# Substitutions in a minibinder against a Simonsiella muelleri protein

The target is a DUF1415 domain-containing protein from Simonsiella muelleri, and the starting design is a helical minibinder of 63 residues.

Target sequence: MIDDKLIMNNMEIWLDKAVIGLNLCPFAKAPRVKDQIRIAISHAKHLDGFLEDLDNEIQMLLHTPANELETTLLVHAELFDDFFIFNDMLDIAEAALVDNQAEGIIQIAPFHPKFQFADTEADDITNYTNRSPYPTLHLIREDSIAKATQAFPDAAVIFERNMSVLQEMGQDGWDKMAIPNVSGCPLHKEKP

Starting design: MKYIRYYYRFLLNKARKYFENGKSPEEFREFFEKVAEIFGDSENRYFLSTLFKIVIYRVFFRR

Predicted structure:
């Protein structure tokens, strides 16, 4: 029984403490302060319903000025527990961009509680750059990426800094931030 | 229904990767069963089962 208020609050804690607080995305603070980040929550029980929600969010982003809506986080708390299946479904999300004539205008990037970069172990701390409290599709304007690239042309510097921050912090430092991790904390579950 | 072409393309591409990596049709069926739980209700499951059979034939058994 997960209500929208809890989901919203947990996503905002993660956004404020991790993404902005650790400077994992240097371009997130301005739109956050300007209330230009939409957190949309899907309760669809199956992928058809989720794709309807995705279509609607793509259309909203296309038809809303960036100074009102810079970017969208489409969240689903229940459907996509398996990260590798979630990651495979990005191909289907890309088909939705094509059908909405948003290819080259909007990108979709994943966040997931169990996010894992290729060629890493699941417990590698560097996976935490993308570990949101819930499975999330990030709808990003290409224009926003272009502005960010002009302001900070070497994205590898951001990536390397993020790895260093997380490696220095370690799992213990992350845990002390108390960022919600729904997939790792089952209610009333006994120890293995 | 509305998204059936997405599902077909997704399954076809995944099956081709399984075939190229030497995986069996049975291994692909195991993947399909996991994905089918997410894809749809009982009506969509029927159509997805038909898609699976078409994809299996085209990738693993077509000459």
């Amino acid at each position: 029984m997960i209500d929208d208020k809890l989901i919203m609050n947990n996503m905002e804690i993660w956004l404020d403490k991790a993404v902005i607080g650790l400077n994992l995305c240097p371009f997130a603070k301005a739109p956050r302060v300007k209330d230009q980040i939409r957190i949309a929550i899907s309760h669809a029980k199956h992928l058809d319903g989720f794709l309807e929600d995705l279509d609607n969010e793509i259309q909203m982003l296309l038809h809303t000025p960036a100074n009102e809506l810079e970017t969208t986080l489409l969240v689903h708390a229940e459907l996509f527990d398996d990260f590798f299946i979630f990651n495979d479904m990005l191909d289907i999300a890309e088909a939705a961009l094509v059908d909405n004539q948003a290819e080259g205008i909007i990108q979709i990037a994943p966040f997931h509680p169990k996010f894992q970069f290729a060629d890493t172990e699941a417990d590698d701390i560097t996976n935490y750059t993308n570990r949101s409290p819930y499975p999330t599709l990030h709808l990003i304007r290409e224009d926003s990426i272009a502005k960010a690239t002009q302001a900070f042309p070497d994205a590898a510097v951001i990536f390397e800094r993020n790895m260093s921050v997380l490696q220095e912090m370690g799992q213990d430092g992350w845990d002390k931030m108390a960022i919600p991790n729904v997939s790792g904390c089952p209610l009333h579950k006994e120890k293995p | 229904m509305k998204y059936i072409r997405y599902y077909y393309r997704f399954l076809l591409n995944k099956a081709r990767k399984y075939f190229e990596n030497g995986k069996s049709p049975e291994e692909f069926r195991e993947f399909f069963e996991k994905v089918a739980e997410i894809f749809g209700d009982s009506e969509n499951r029927y159509f997805l089962s038909t898609l699976f059979k078409i994809v299996i034939y085209r990738v693993f058994f077509r000459r």

The site is mostly helical. It combines the target's nonpolar L47, L51, I85, M89, I92, A95 and A96 with its acidic D48, E52, D55, D88, D91 and D99, while H46 and L79 lie in loops. Every structure and binding effect here is computed rather than measured. Each trial alters the binder and is compared with the best design so far.

## N44E

Should we worry that N44E might harm binding? Yes, binding is predicted to worsen. In the binder's third helix, N44 only grazes target D48. Glutamate presses closer, putting two negative charges together, and binder Y7 loses its hydrogen bond to the D48 backbone. Binder F39 also leaves target M89 and I92, although other nonpolar contacts form. Repulsion may contribute, and the substitution is dropped.

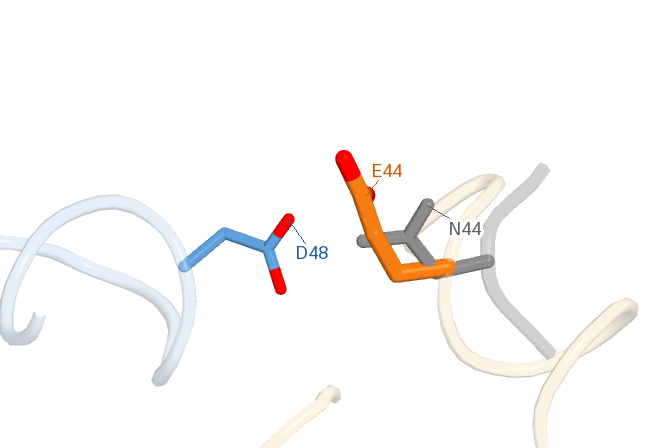
N44E beside target D48, with the old side chain gray, the new one orange and target residues blue. Throughout, dashed lines are the polar contacts of just the one model drawn; the description keeps to bonds found in a majority of the models.

## R9K

Is the R9K variant going to bind the target worse? No, it is predicted to bind about equally. R9, in the first helix, brushes target D91 and A95, while lysine keeps the charge but makes no lasting contact. So marginal an interaction seems dispensable. R9 stays.

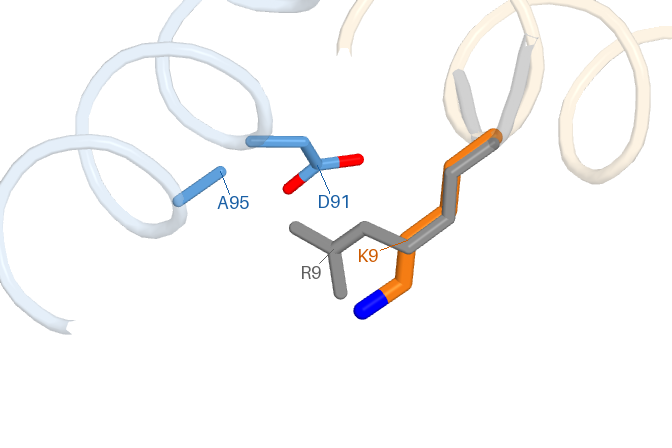
R9K with target D91 and A95.

## K2A

Does the K2A variant bind less well than the best design so far? Yes, far less well in the prediction. K2, in the binder's opening loop, has only a fleeting contact with target D55, and alanine has none. Losing a positive charge near an acidic surface could matter, but the contacts do not explain so large an effect. K2 is retained.

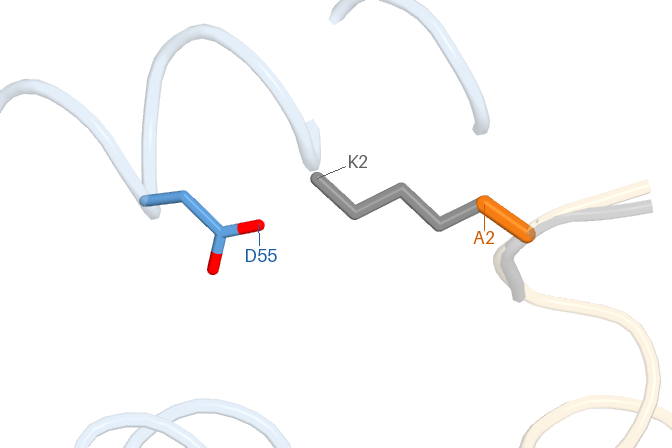
K2A with target D55.

## G40I

Would you expect G40I to destabilise the complex? No, predicted stability stays about the same. G40, in the loop after the second helix, lightly touches target H46, and isoleucine skims both H46 and D48. New hydrogen bonds join the backbone of binder E37 to target H46 and that of binder F39 to the target L47 backbone. The loop appears to have room for a branched side chain, but with no clear gain, glycine remains.

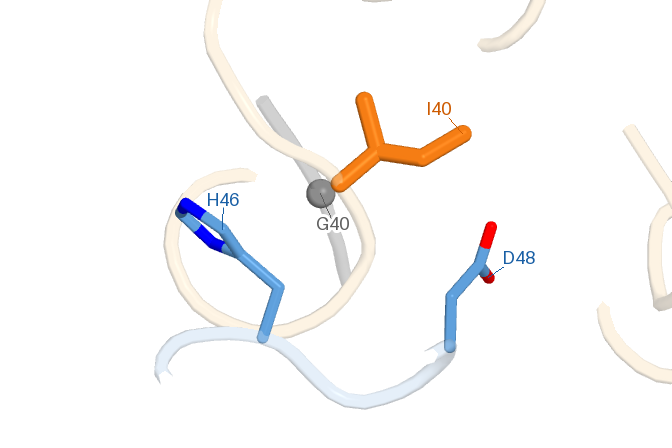
G40I with target H46 and D48.

## Y3F+F10N

Is there reason to fear that Y3F+F10N might wreck binding? Yes, predicted binding is far worse, and the variant cannot be placed reliably on the target. Y3, in the opening loop, normally lies against target D48, L51 and E52, hydrogen bonding to D55 and the E52 backbone. F10, in the first helix, covers target D88, M89 and I92. The pair removes a hydroxyl from one spot and a nonpolar ring from the other. Either loss could be responsible, and both substitutions are discarded.

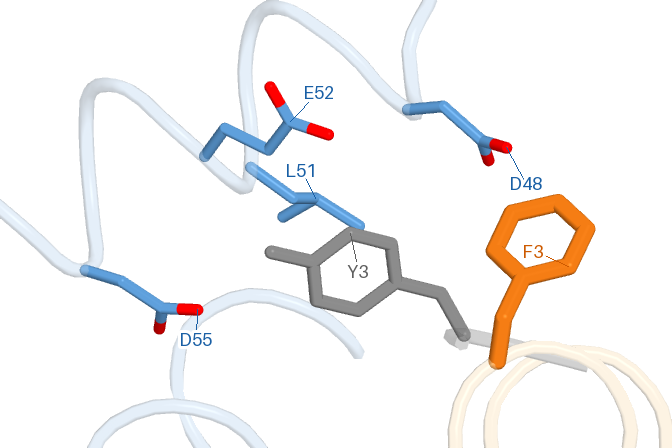
Y3F with target D48, L51, E52 and D55, the variant laid onto the earlier design's pose.

## N44A

Will the N44A variant bind the target worse? Yes, the prediction is for weaker binding. Alanine gives up the faint contact with target D48, and binder F10, V35 and F39 all lose touch with target M89. Since a neutral replacement also fares poorly, repulsion cannot be the whole story at position 44. Both replacements disturb nonpolar contacts elsewhere, suggesting that asparagine helps seat the binder. It stays.

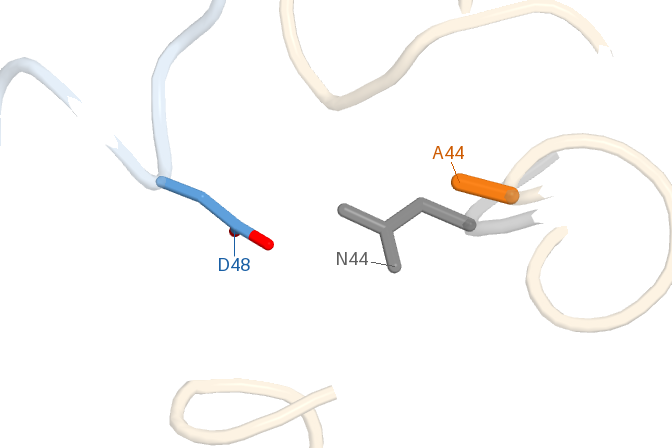
N44A with target D48.

## F31Y

Does the F31Y variant bind less well than the best design so far? No, it is predicted to bind better. F31, in the second helix, hardly reaches target D88. Tyrosine keeps the ring and adds a hydroxyl that hydrogen bonds to this aspartate, which already forms a salt bridge with binder K14. The new bond plausibly outweighs a lost contact between binder V35 and target M89. F31Y is carried forward.

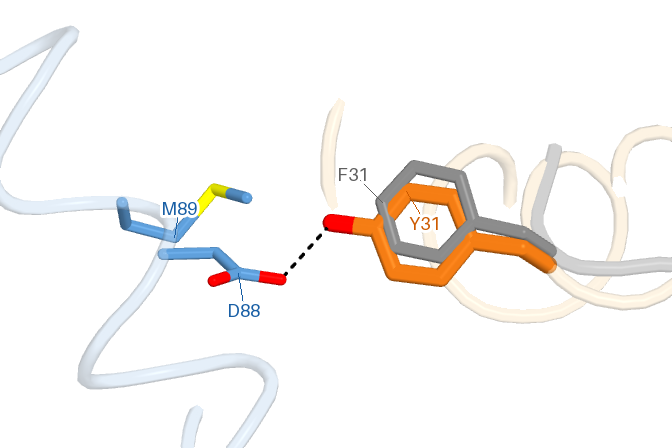
F31Y with target D88 and M89.

## K34Q+G40R

Would you expect K34Q+G40R to destabilise the complex? Yes, the modelled complex is less stable. K34, in the second helix, rests against target I85, which the shorter glutamine only brushes. Arginine at 40 keeps the backbone hydrogen bond that glycine now makes to target H46, but forms no salt bridge. Binder I38 gains contact with target L47, while binder V35 loses target I85 and binder F39 loses target M89 and I92. Looser nonpolar packing may be the cause, though neither substitution can be singled out. Neither is kept.

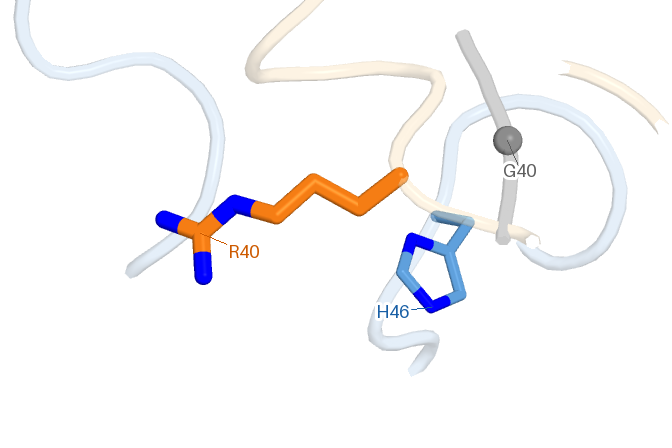
G40R with target H46.

## E37P

Should we be concerned that E37P might spoil binding? No, it seems to leave predicted binding alone. E37, late in the second helix, has scant contact with target H46, and with proline the backbone hydrogen bonds to that residue. Proline often disrupts helices, but may be tolerated this near the end of one. It is not adopted.

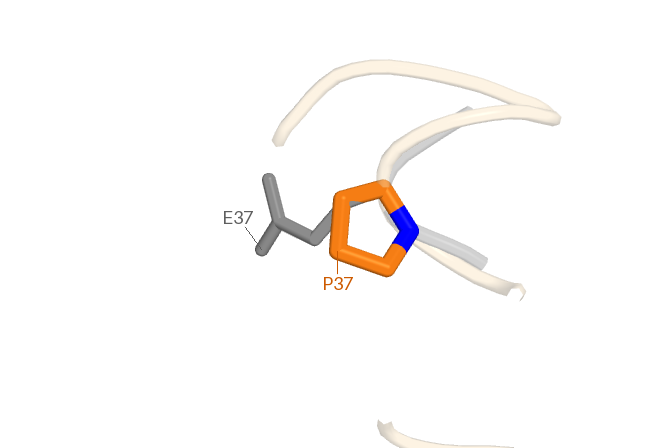
E37P, with no target residue close enough to be drawn.

## I38N

Is the I38N variant going to bind the target worse? Yes, much worse according to the model. I38, at the end of the second helix, nestles against target L79 and makes a backbone hydrogen bond with target L47. Asparagine instead bonds to the backbone of target F80 and lies against F80, D82 and I85. Binder F39 takes over the L47 bond, while binder Y7 loses contacts with target D48 and L51. The binder has shifted, perhaps because a polar amide fits this nonpolar spot poorly. I38 stays.

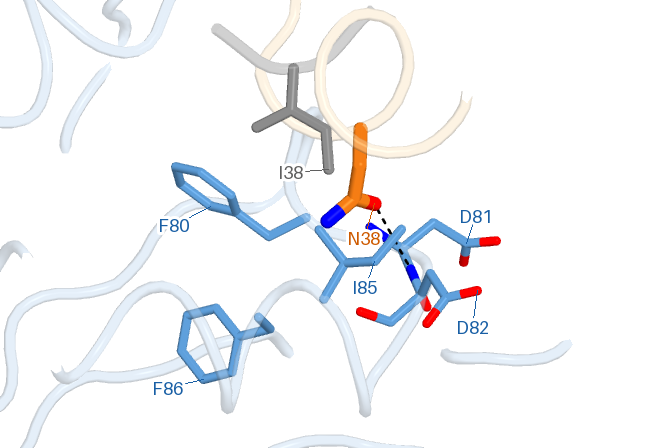
I38N with target F80, D81, D82, I85 and F86, the old binder laid onto the new pose.

## I38W+F39V

Does the I38W+F39V variant bind less well than the best design so far? Yes, predicted binding falls sharply. Tryptophan keeps the backbone bond to target L47 but trades L79 for F80, I85, F86 and M89. Next door, F39 had covered target L47, M89 and I92, whereas the small valine only grazes target H46. New contacts from a large ring apparently do not make up for the original fit, though the blame cannot be divided. Both substitutions are dropped.

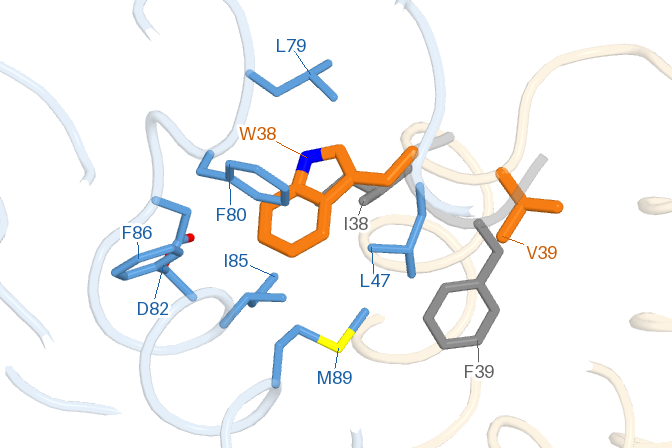
I38W+F39V with target L47, L79, F80, D82, I85, F86 and M89.

## F10Y

Would you expect F10Y to destabilise the complex? Yes, the computed complex is much less stable. Tyrosine still meets target D88 and I92 but loses M89 and gains no hydrogen bond. Binder F39 also parts from target M89 and I92, and binder K34 from target I85. The hydroxyl that finds a partner at position 31 seems here to intrude on a nonpolar cluster. F10 is retained.

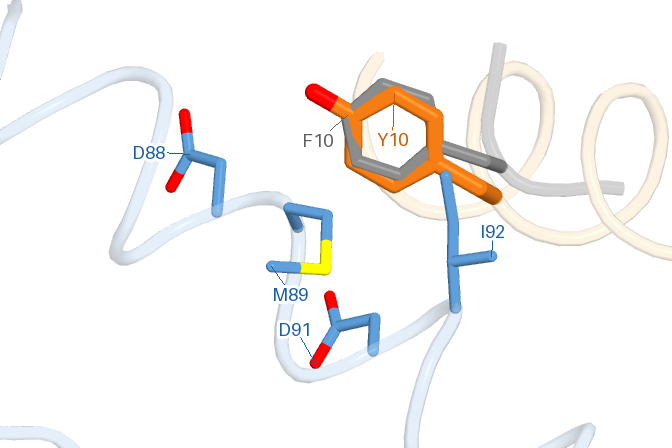
F10Y with target D88, M89, D91 and I92.

## Y6L+G40V

Should we worry that Y6L+G40V might harm binding? No, it is predicted to enhance it. In the first helix, leucine keeps the contacts of Y6 with target I92, A95 and A96, but gives up target D99 and its hydrogen bond. Valine at 40 preserves the backbone bond to target H46. Binder Y3 now leans on target D55, and binder F39 gains backbone hydrogen bonds with target L47 and D48. Leucine may suit the nonpolar patch while valine steadies the loop, but their effects are not separated. Both are carried forward.

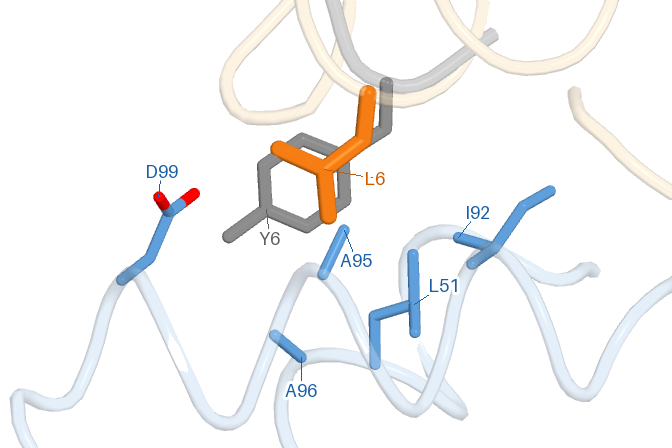
Y6L with target L51, I92, A95, A96 and D99.

## V40T+S49R

Will the V40T+S49R variant bind the target worse? No, the prediction is for stronger binding. Threonine is shaped like valine but carries a hydroxyl, and a hydrogen bond to target D48 replaces the backbone bond to H46. Binder D41 also loses contact with target H46. Position 49, in the third helix, makes no persistent target contact as serine or arginine. The new bond is the visible explanation, yet added positive charge could also help near an acidic target. Both substitutions are carried forward.

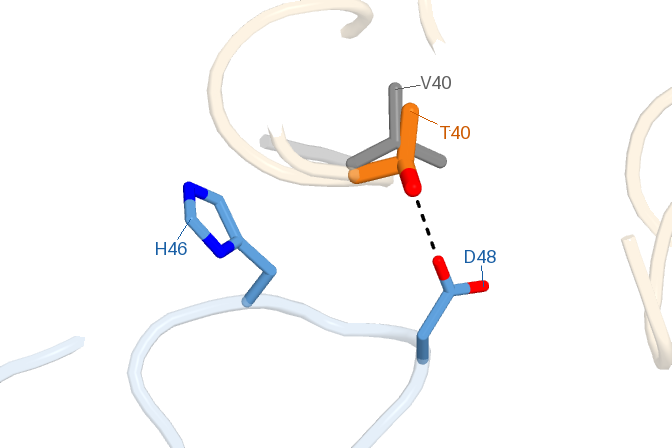
V40T with target H46 and D48.

## F39M

Does the F39M variant bind less well than the best design so far? No, it is predicted to bind about as well. Methionine keeps the backbone bonds with target L47 and D48 but loses the ring's packing against L47, M89 and I92. Binder V35 regains target M89, which may compensate. The ring therefore looks replaceable in this design, though with nothing gained, F39 stays.

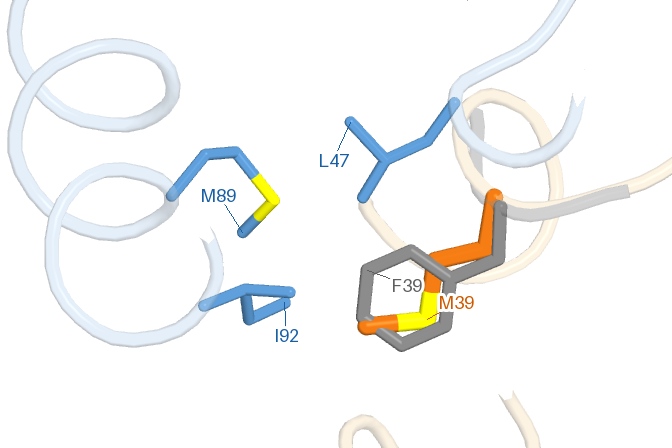
F39M with target L47, M89 and I92.

## Y7F

Would you expect Y7F to destabilise the complex? Yes, the model suggests a less stable complex. Phenylalanine at this first-helix position still sits against target L47, D48, L51 and I92, but cannot make the tyrosine's hydrogen bonds to the D48 side chain and backbone. With the packing preserved, the missing hydroxyl is the likely cause. Y7 is kept.

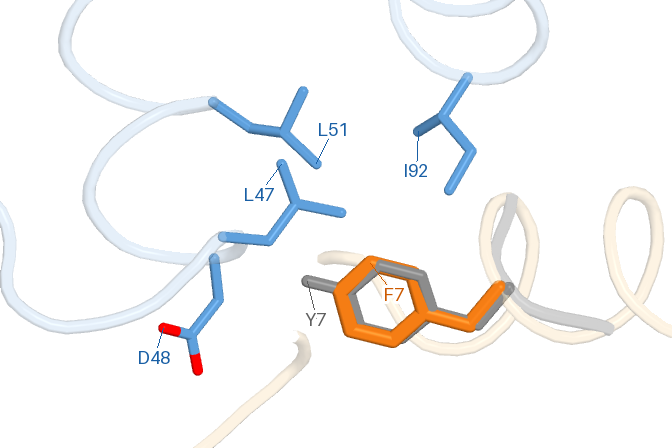
Y7F with target L47, D48, L51 and I92.

## Y7S+I38Y

Is there reason to fear that Y7S+I38Y might wreck binding? Yes, predicted binding is far worse, and no dependable bound arrangement emerges. Serine lacks the ring of Y7 and is probably too short to bring its hydroxyl to target D48. Tyrosine puts a bulky ring where I38 fits against target L79 and I85. Either could upset the interface, and both are discarded.

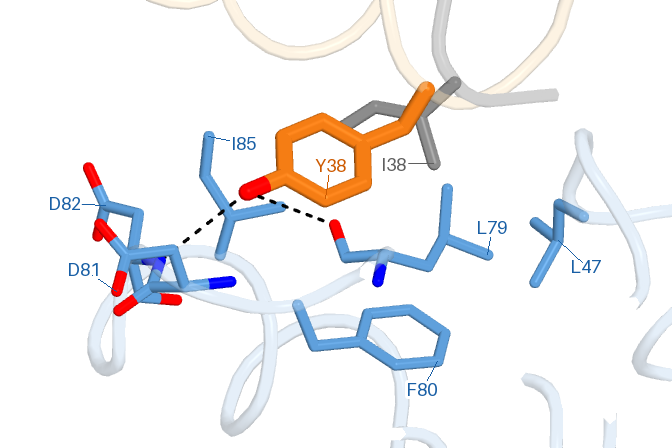
I38Y with target L47, L79, F80, D81, D82 and I85.

## K17E

Is the K17E variant going to bind the target worse? No, predicted binding is about equal. Neither side chain at this first-helix position holds a contact with the target. A salt bridge appears between binder R5 and target D99, without a net benefit. This charge reversal may simply be too far from the interface to matter, and K17 stays.

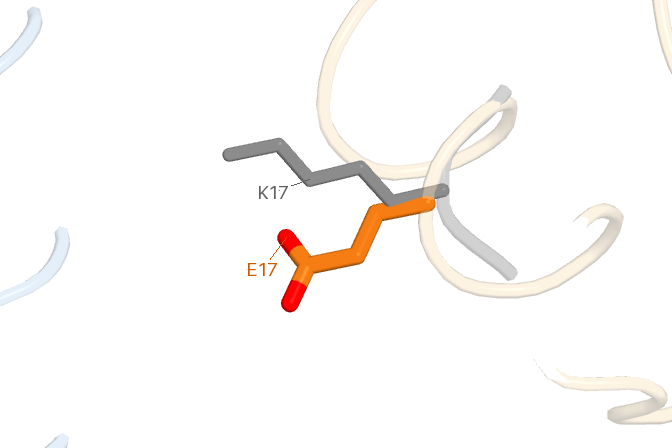
K17E, with no target residue close enough to be drawn.

## What this target wants

The best design overall carries Y6L+F31Y+G40T+S49R. It is predicted to bind far better than the start, with a confidently modelled interface.

Final design: MKYIRLYYRFLLNKARKYFENGKSPEEFREYFEKVAEIFTDSENRYFLRTLFKIVIYRVFFRR

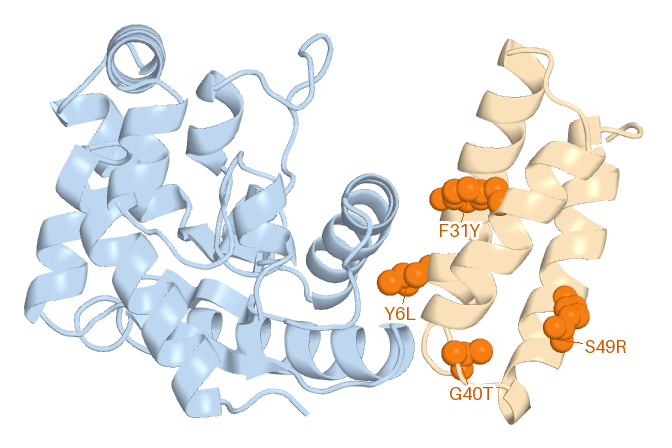
The whole final complex, with the target pale blue, the binder pale orange and side chains that differ from the start as orange spheres.

The predictions favor a nonpolar centre over target L47, M89, I92 and their neighbours. On the binder, that means leucine at 6, phenylalanine at 10, isoleucine at 38, and phenylalanine or methionine at 39. The backbone of binder residues 38 and 39 should remain placed to hydrogen bond with target L47 and D48.

Around that centre, they favor hydrogen bond donors that reach the target's aspartates. Binder Y3 meets D55, binder Y7 and T40 meet D48, and binder Y31 and K14 meet D88. The evidence is clearest for the hydroxyls of Y7 and Y31, since L6, T40 and R49 arrive only in pairs, Y3 is changed only alongside F10, and K14 is untested.

The predictions argue against tyrosine at binder position 10, asparagine at 38 and, less certainly, large rings at 38 or valine at 39. They also favor keeping binder K2 and N44 despite their faint contacts, while positions 9, 17 and 37 tolerate the substitutions tried.